# Design review: a minibinder against a pilus formation protein

The target was the pilus formation protein N-terminal domain-containing protein from Bacteroidota.

Target sequence, possibly a single domain: MKKKSIYLFFLLLAGASLIACDKDDAETNLTFDKNTITLSVDETDTVKVSGGSTPYTAVESDATVVDATVSSAKIAVKGLKVGNTTIKVTDKNGVNATFAVKVEE

Starting binder sequence: SEALLEALIRASYENIVDIALREGEPGDPEIIRLLKEIGRNMARILENPDEMEKNAREIARLVLKLADKIPKSSYFQMAKRAADALLN

This is the structural model for those sequences.
Amino acid sequence: MKKKSIYLFFLLLAGASLIACDKDDAETNLTFDKNTITLSVDETDTVKVSGGSTPYTAVESDATVVDATVSSAKIAVKGLKVGNTTIKVTDKNGVNATFAVKVEE
Amino acid sequence: SEALLEALIRASYENIVDIALREGEPGDPEIIRLLKEIGRNMARILENPDEMEKNAREIARLVLKLADKIPKSSYFQMAKRAADALLN
Repeated sequence: MKKKSIYLFFLLLAGASLIACDKDDAETNLTFDKNTITLSVDETDTVKVSGGSTPYTAVESDATVVDATVSSAKIAVKGLKVGNTTIKVTDKNGVNATFAVKVEE
Repeated sequence: SEALLEALIRASYENIVDIALREGEPGDPEIIRLLKEIGRNMARILENPDEMEKNAREIARLVLKLADKIPKSSYFQMAKRAADALLN
């Protein structure tokens, strides 16, 4: 019964992002030493970020799958549940980049 | 369709994160916490569509809190109105 309202809610939040967009996003100058990592549940791995302006923040796309913690220029990633997600790293000025995480048994 | 819902959810989260980190106070731990909680609820919708209403309502509540942290954002002013409409 409320599915139409939920779709409208997400449609409004998505805004113009669903319209064809220019993929020329060369404004990203953050680089990672690994663009993809694979973890077991409870395993931790570290991704190094370079470029941009410190400090960095990290926000995981699916917080039930991984937990991301920033220490200086390192992103510590702990696998929580089997699944796939990404982590967005953003610098002081809003420049961002993402890397992928796969968590498996 | 389920593919459309997934696309809307992913695009919504991308917008919310990009704008909150750009327009919010840099390094604000409450903004980061709210973004992570929103992401968890969105993931739950994608994993369990039968719980879509429950998780969507929680996302709306979190969006209200996030919008209060970023009152100058025209995006979050609109997002707040959308969240209010869903919850009422």

All structures and binding effects described here were computed, and none is an experimental finding.

## Trial 1

The binder received S to A at position 12 and Y to K at position 13. S12 had hydrogen-bonded to the backbone of target F10 and A14, while Y13 had bonded to the backbone of target E60 and rested on S61.

With both swaps in the starting design, predicted binding held about steady, and the start remained the current lead. The variant could not be placed reliably on the target, so this was weak evidence that either side chain was dispensable.

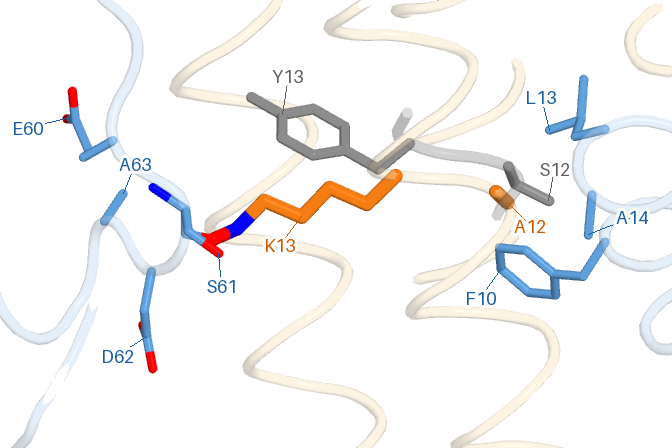
S to A at position 12 and Y to K at position 13 near target F10, A14 and E60, with old side chains gray, new ones orange and target residues blue. The close-ups each come from a single predicted structure, whose polar contacts are dashed; some don't hold up in repeat predictions, and the text doesn't count them.

## Trial 2

This trial paired S to V at position 12 with A to I at position 56. Binder S12 had bonded to the target backbone, and A56 had touched target I6.

When the pair was applied, binding was expected to weaken, and it was dropped. No dependable pose emerged. Valine lacks serine's hydroxyl and both swaps added branched bulk, so crowding was one possible cause.

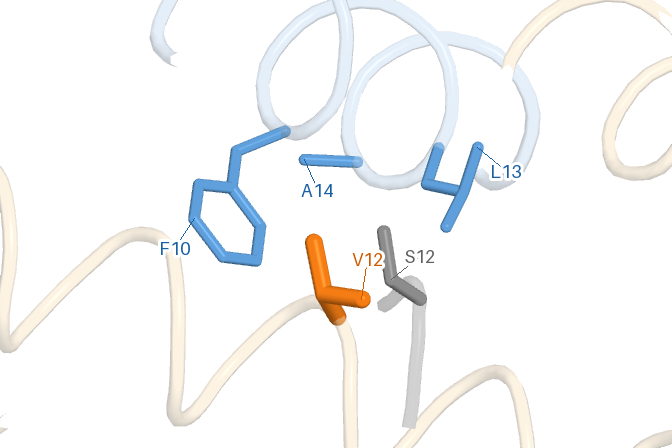
S to V at position 12, beside target F10, L13 and A14.

## Trial 3

The swaps were I to L at position 9 and A to V at position 56, where the binder had touched target F10 and I6, respectively.

Predicted target engagement was comparable to that of the current lead, which stayed in place. The binding geometry was uncertain, though both swaps preserved the nonpolar character suited to this face of the target helix.

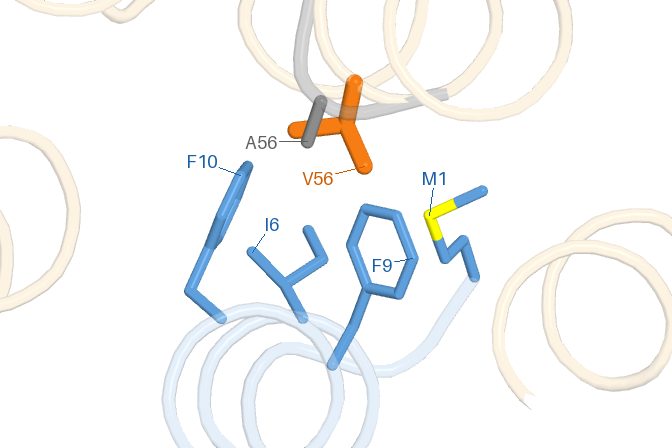
A to V at position 56, among target I6, F9 and F10.

## Trial 4

Four swaps came together: A to V at position 11, E to D at 47, I to K at 59 and A to V at 83. Binder A11 had touched target A14, and E47 had formed a salt bridge with target K81. Binder I59 had lain against target F9 and F10, with A83 just reaching F9.

The variant was predicted to bind less readily and was discarded. Its pose was unresolved. Burying a lysine against two phenylalanines seemed the likeliest cost, although the shorter aspartate might also have strained the salt bridge.

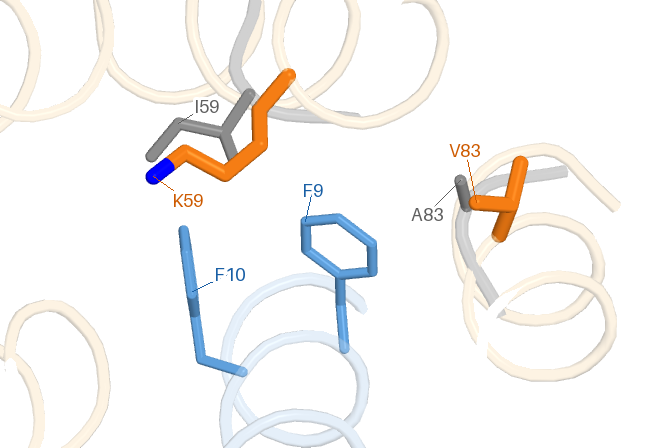
I to K at position 59 and A to V at position 83, near target F9 and F10.

## Trial 5

The binder took Y to F at position 13 and I to V at position 32. Y13 had bonded to the backbone of target E60 and touched S61, while I32 had rested on target T57.

Predicted affinity improved, and this design became the current lead. Binder F13 lay against target V59 and S61, and V32 still met target T57. Binder R40 gained a salt bridge to target D67, while L35 left target V59. A purely nonpolar ring may have suited this strand surface better than a hydroxyl-bearing one, but the swaps were not tested separately.

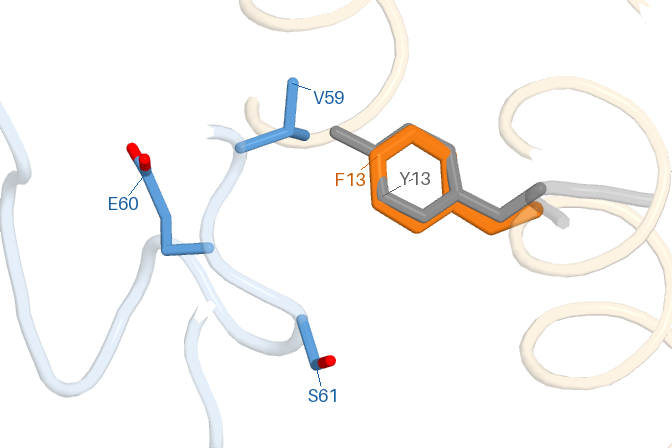
Y to F at position 13, with target V59, E60 and S61.

## Trial 6

This trial combined L to I at position 5, F to K at 13 and M to F at 52. The old side chains had touched target Y7, target V59 and S61, and target K3 and I6, respectively.

Once these entered the current lead, modelled binding declined, and they were not kept. No reliable pose was available. Trading the ring at 13 for a charge may have contributed, though lysine there had made little difference in the first trial's combination.

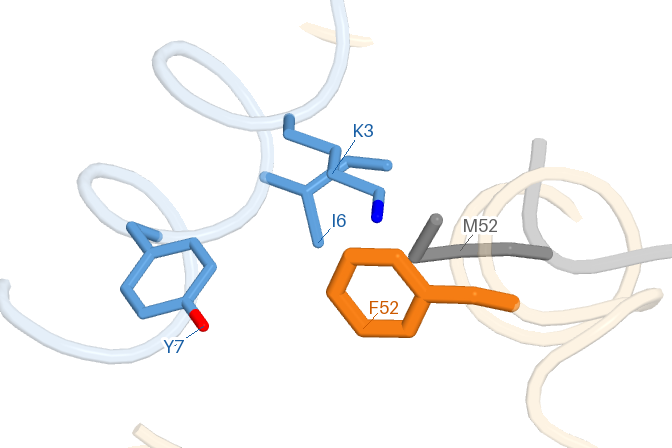
M to F at position 52, near target K3, I6 and Y7.

## Trial 7

The swaps were I to W at position 45 and A to W at position 56, where the binder had contacted target F10 and I6, respectively.

With both applied, binding was expected to persist largely unchanged, and the current lead was retained. Both tryptophans met target I6, and W45 also touched target F10. However, binder I9 left target F10, and binder S12 and N15 lost hydrogen bonds to target A14. The added packing may have been offset by those losses.

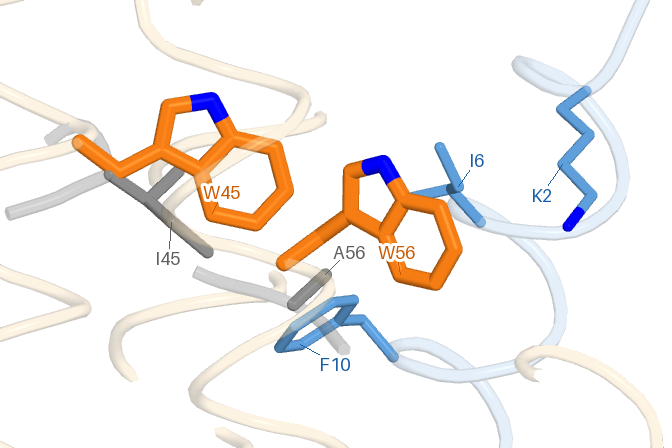
I to W at position 45 and A to W at position 56, around target K2, I6 and F10.

## Trial 8

The binder received V to K at position 17 and V to T at position 32. These valines had rested on target V59 and T57, respectively.

Computed engagement fell below that of the current lead, and both valines stayed. The variant had no trustworthy placement, but adding charge and polarity plausibly weakened nonpolar packing against the target strand.

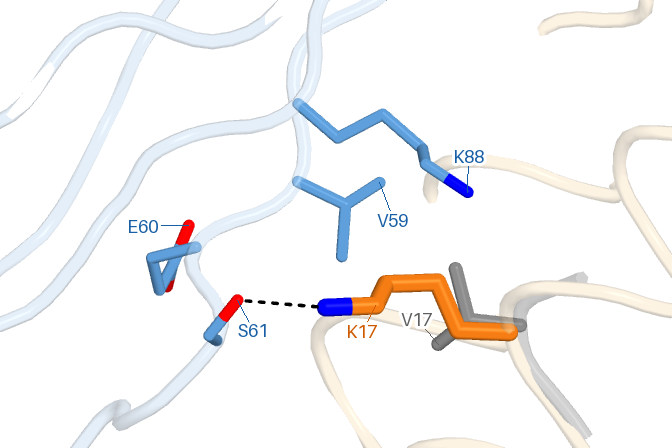
V to K at position 17, with target V59, E60, S61 and K88.

## Trial 9

This trial joined L to D at position 4 with F to A at position 13. Binder L4 had touched target Y7, and F13 had covered target V59 and S61.

The resulting binder was predicted to bind less readily and was set aside. Its contacts could not be established. Both swaps removed hydrophobic surface, and alanine probably left much of the ring's space empty.

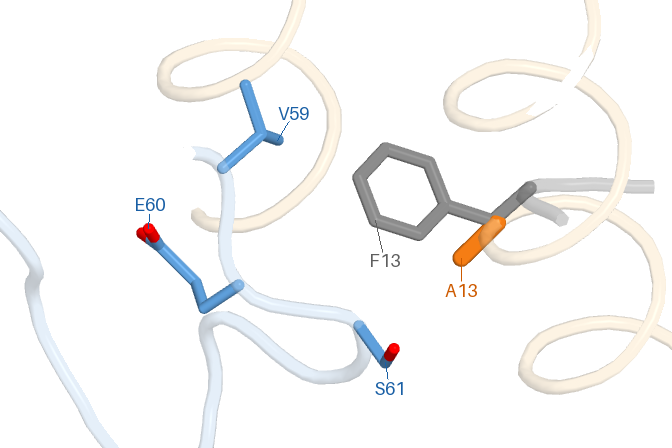
F to A at position 13, facing target V59, E60 and S61.

## Trial 10

The swaps were L to F at position 5, L to P at 8, P to Q at 29 and A to M at 43. Binder L5, L8 and A43 had touched target Y7, L11 and T64, respectively, while P29 had no consistent partner.

Modelled affinity rose, and all four passed into the current lead. Binder F5 spanned target K3, I6 and Y7, P8 met target Y7 and F10, and M43 reached target D62 as well as T64. Q29 stayed uninvolved. Binder E14 gained a salt bridge to target K88, while R10 lost one to target D62. Broader packing may have outweighed proline's usual cost within a helix, though no single swap could be credited.

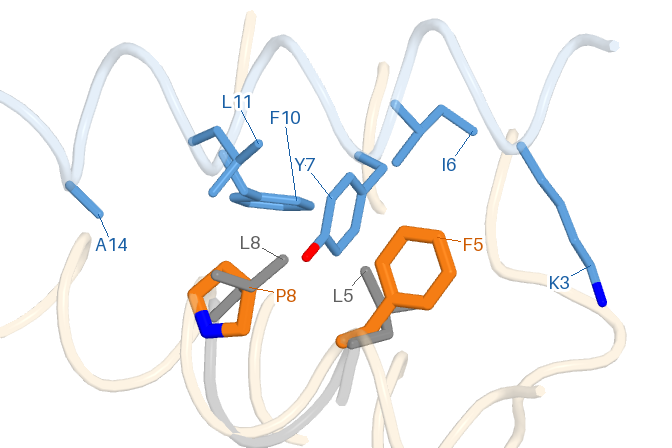
L to F at position 5 and L to P at position 8, along target K3, I6, Y7 and F10.

## Trial 11

The binder took A to W at position 11 and E to N at position 14. A11 had only grazed target A14, and E14 had paired with target K88.

When these were introduced, predicted binding improved, making this the current lead. Binder W11 settled against target A14 and A60 met target F9, while N14 held no lasting contact. The broad indole may have covered the small target alanine well enough to repay the lost salt bridge.

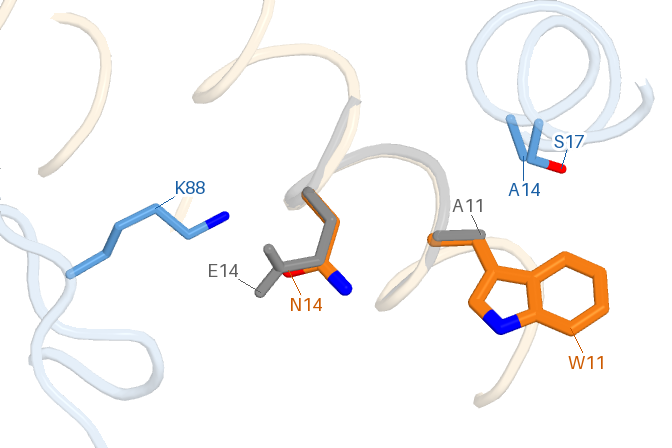
A to W at position 11 and E to N at position 14, with target A14, S17 and K88.

## Trial 12

This trial combined L to R at position 4, P to I at 8, F to Y at 13 and E to I at 53. Binder L4 had brushed target Y7, and P8 had met target Y7 and F10. Binder F13 and E53 had touched target S61 and K2, respectively.

With this set applied, binding was expected to weaken sharply, and it was rejected. Binder I8 met target F10 and L11, and I53 met target I6, but R4 had no stable partner and Y13 only skimmed the target. Binder E2 also lost a salt bridge to target K3. Looser packing at 13 was a plausible contributor, consistent with trial 5.

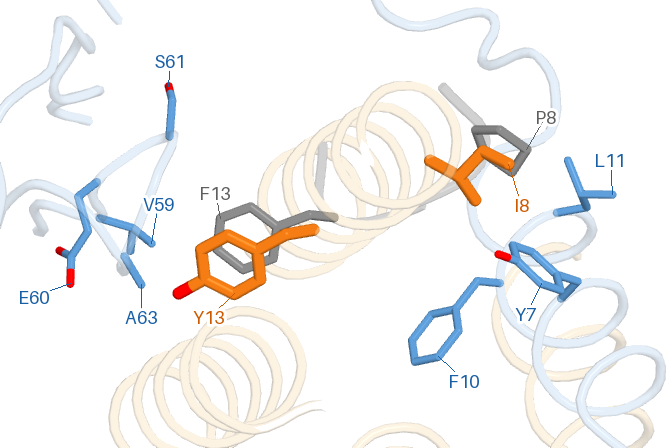
P to I at position 8 and F to Y at position 13, near target F10, L11, V59 and S61.

## Trial 13

The swaps were E to P at position 25, V to I at 63 and F to M at 76. None of the old residues had touched the target consistently.

Predicted engagement increased, and the variant became the current lead. Binder I63 reached target F9 and L13, although A60 left target F9. Isoleucine's extra carbon probably helped close a hydrophobic gap. Binder P25 and M76 made no regular contact, but could have acted through the fold.

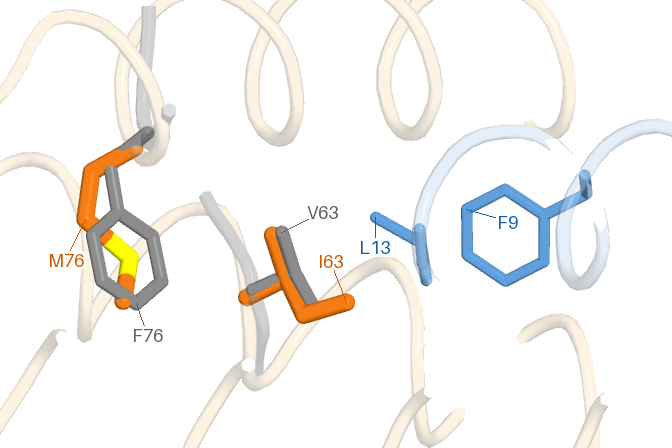
V to I at position 63 and F to M at position 76, with target F9 and L13.

## Trial 14

The binder received I to Y at position 9, R to I at 40, M to L at 43 and L to F at 86. The first three had touched target F10, A63 and D62, respectively, and L86 had met target I6 and F9.

This binder was predicted to bind far less readily and was discarded. Each new residue kept its predecessor's partners, but binder F5 lost target K3, I6 and Y7. The larger aromatics may have nudged the target helix away from F5.

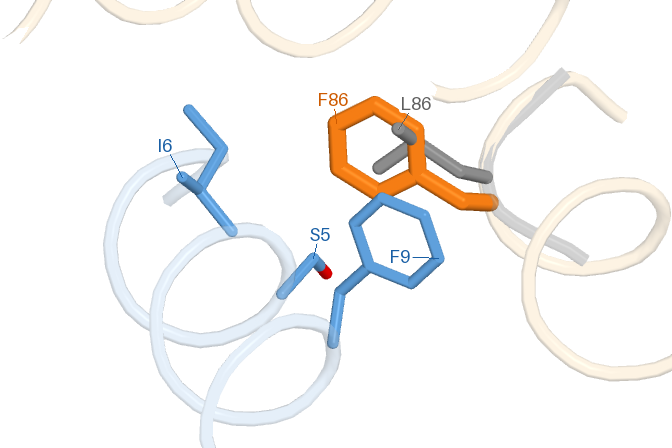
L to F at position 86, beside target S5, I6 and F9.

## Trial 15

This trial paired F to M at position 5 with L to R at position 86. Binder F5 had covered target K3, I6, Y7 and F10, and L86 had touched target I6 and F9.

Computed affinity worsened, leaving the current lead unchanged. Binder M5 no longer reached target K3, and R86 lost target I6 while hydrogen-bonding to target S5. Binder W11 and I59 also lost packing. New polar contacts, including a salt bridge from binder E53 to target K2, apparently did not replace the hydrophobic ones.

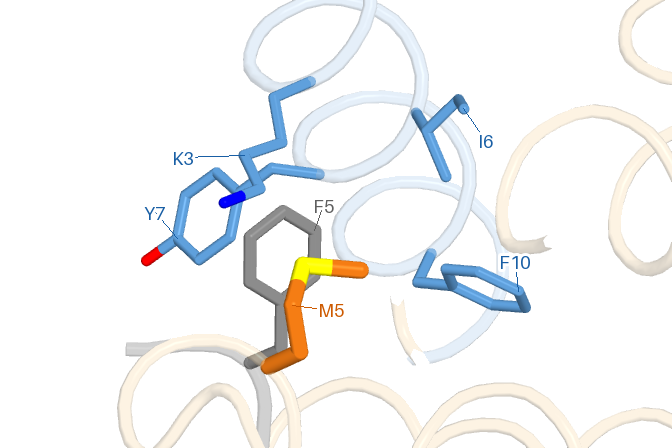
F to M at position 5, against target K3, I6, Y7 and F10.

## Trial 16

The swaps were V to I at position 17, K to L at 36 and I to E at 63. Binder V17 had touched target V59, and I63 had met target F9 and L13. Binder K36 had formed a salt bridge with target E60 and a hydrogen bond to the backbone of target A68.

On adding these to the current lead, predicted binding declined steeply, and none was kept. The pose shifted, taking I17 to target T98 and F99 and L36 to a patch around target A100, while E63 hardly reached its old partners. Losing the lysine anchor and placing a charge beside hydrophobic residues could both have contributed.

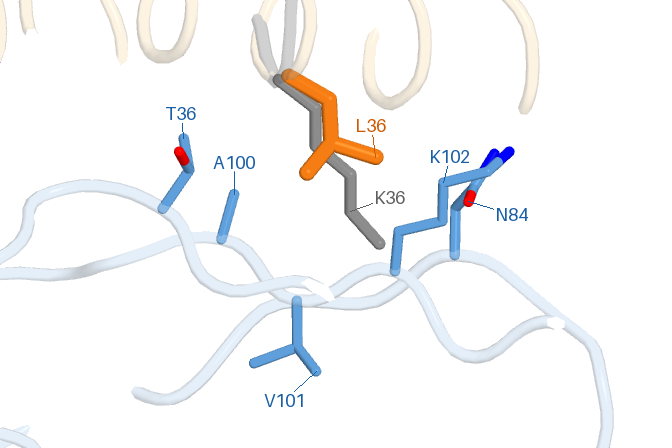
K to L at position 36, with the old binder laid onto the new pose near target T36, N84, A100, V101 and K102.

## Trial 17

The binder took R to V at position 22, E to Y at 47 and A to V at 82. R22 had grazed target N93 and G94, E47 had paired with target K81, and A82 had touched target F9.

With these applied, binding was expected to stay about level, and the current lead stood. Binder Y47 hydrogen-bonded to target D62, V82 added target L12, and V22 remained marginal. The gains may have balanced the loss of the salt bridge and of binder S12's bonds to the target backbone.

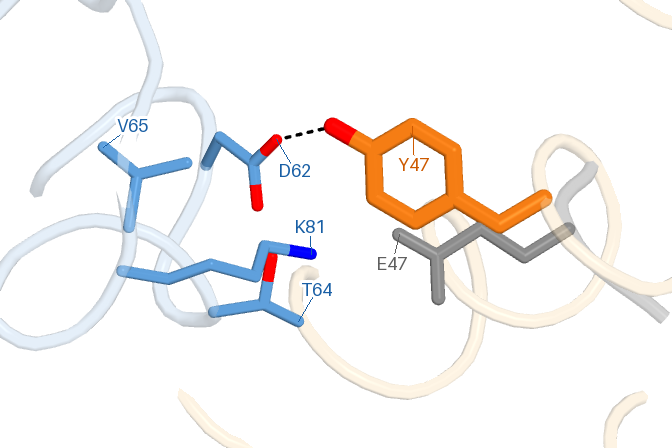
E to Y at position 47, among target D62, T64, V65 and K81.

## Trial 18

The swaps were F to M at position 13 and A to L at position 79. Binder F13 had rested on target V59 and S61, and A79 had scarcely reached target L13.

The variant was predicted to bind much less readily and was dropped. Binder L79 met target L13, but M13 held no stable contact, and binder S12 and N15 lost hydrogen bonds to the target backbone. Flexible methionine may have been a poor substitute for the ring, or leucine may have displaced the target helix.

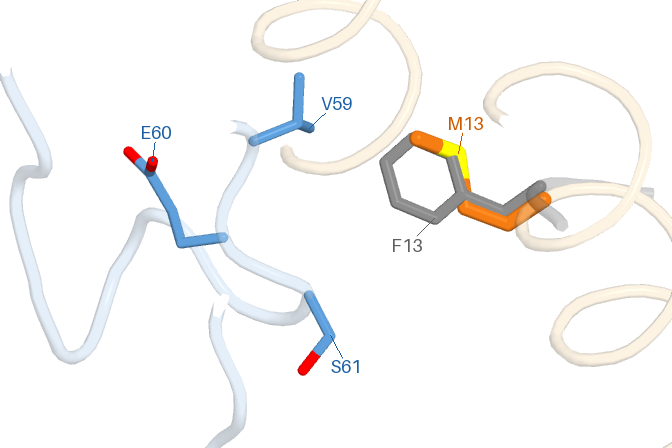
F to M at position 13, near target V59, E60 and S61.

## The best design and what the target favors

The design from trial 13 was best overall, with predicted binding far better than the start's. It carried the swaps from trials 5, 10, 11 and 13, and its interface was modelled with confidence.

Final binder sequence: SEALFEAPIRWSFNNIVDIALREGPPGDQEIVRLLKEIGRNMMRILENPDEMEKNAREIARLILKLADKIPKSSYMQMAKRAADALLN

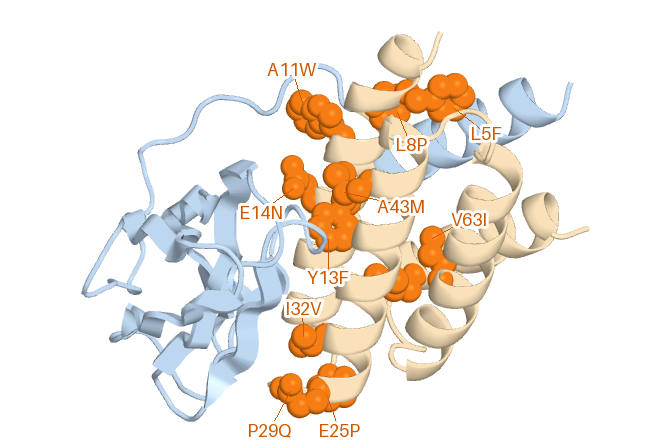
The final complex, with the target pale blue, the binder pale orange and side chains differing from the start as orange spheres.

Because swaps always came in groups, preferences at single positions remained inferences. Around the target helix bearing I6, Y7, F9, F10, L13 and A14, the predictions favored hydrophobic cover: aromatics at binder positions 5 and 11, proline at 8, and aliphatic side chains at 9, 59, 63 and 86. Binder S12 and N15 added hydrogen bonds to that helix's backbone.

On the target's strands and loops, they favored binder F13 and V17 against target V59, V32 against target T57, and K36 paired with target E60. Binder D18 and E47 supplied salt bridges, though the former was never varied and the latter appeared replaceable.

The predictions disfavored designs that replaced F13, removed K36, or put charges at binder positions 17, 59, 63 or 86. Extra bulk alone was not enough, and was best avoided where it cost the packing of binder F5 or F13.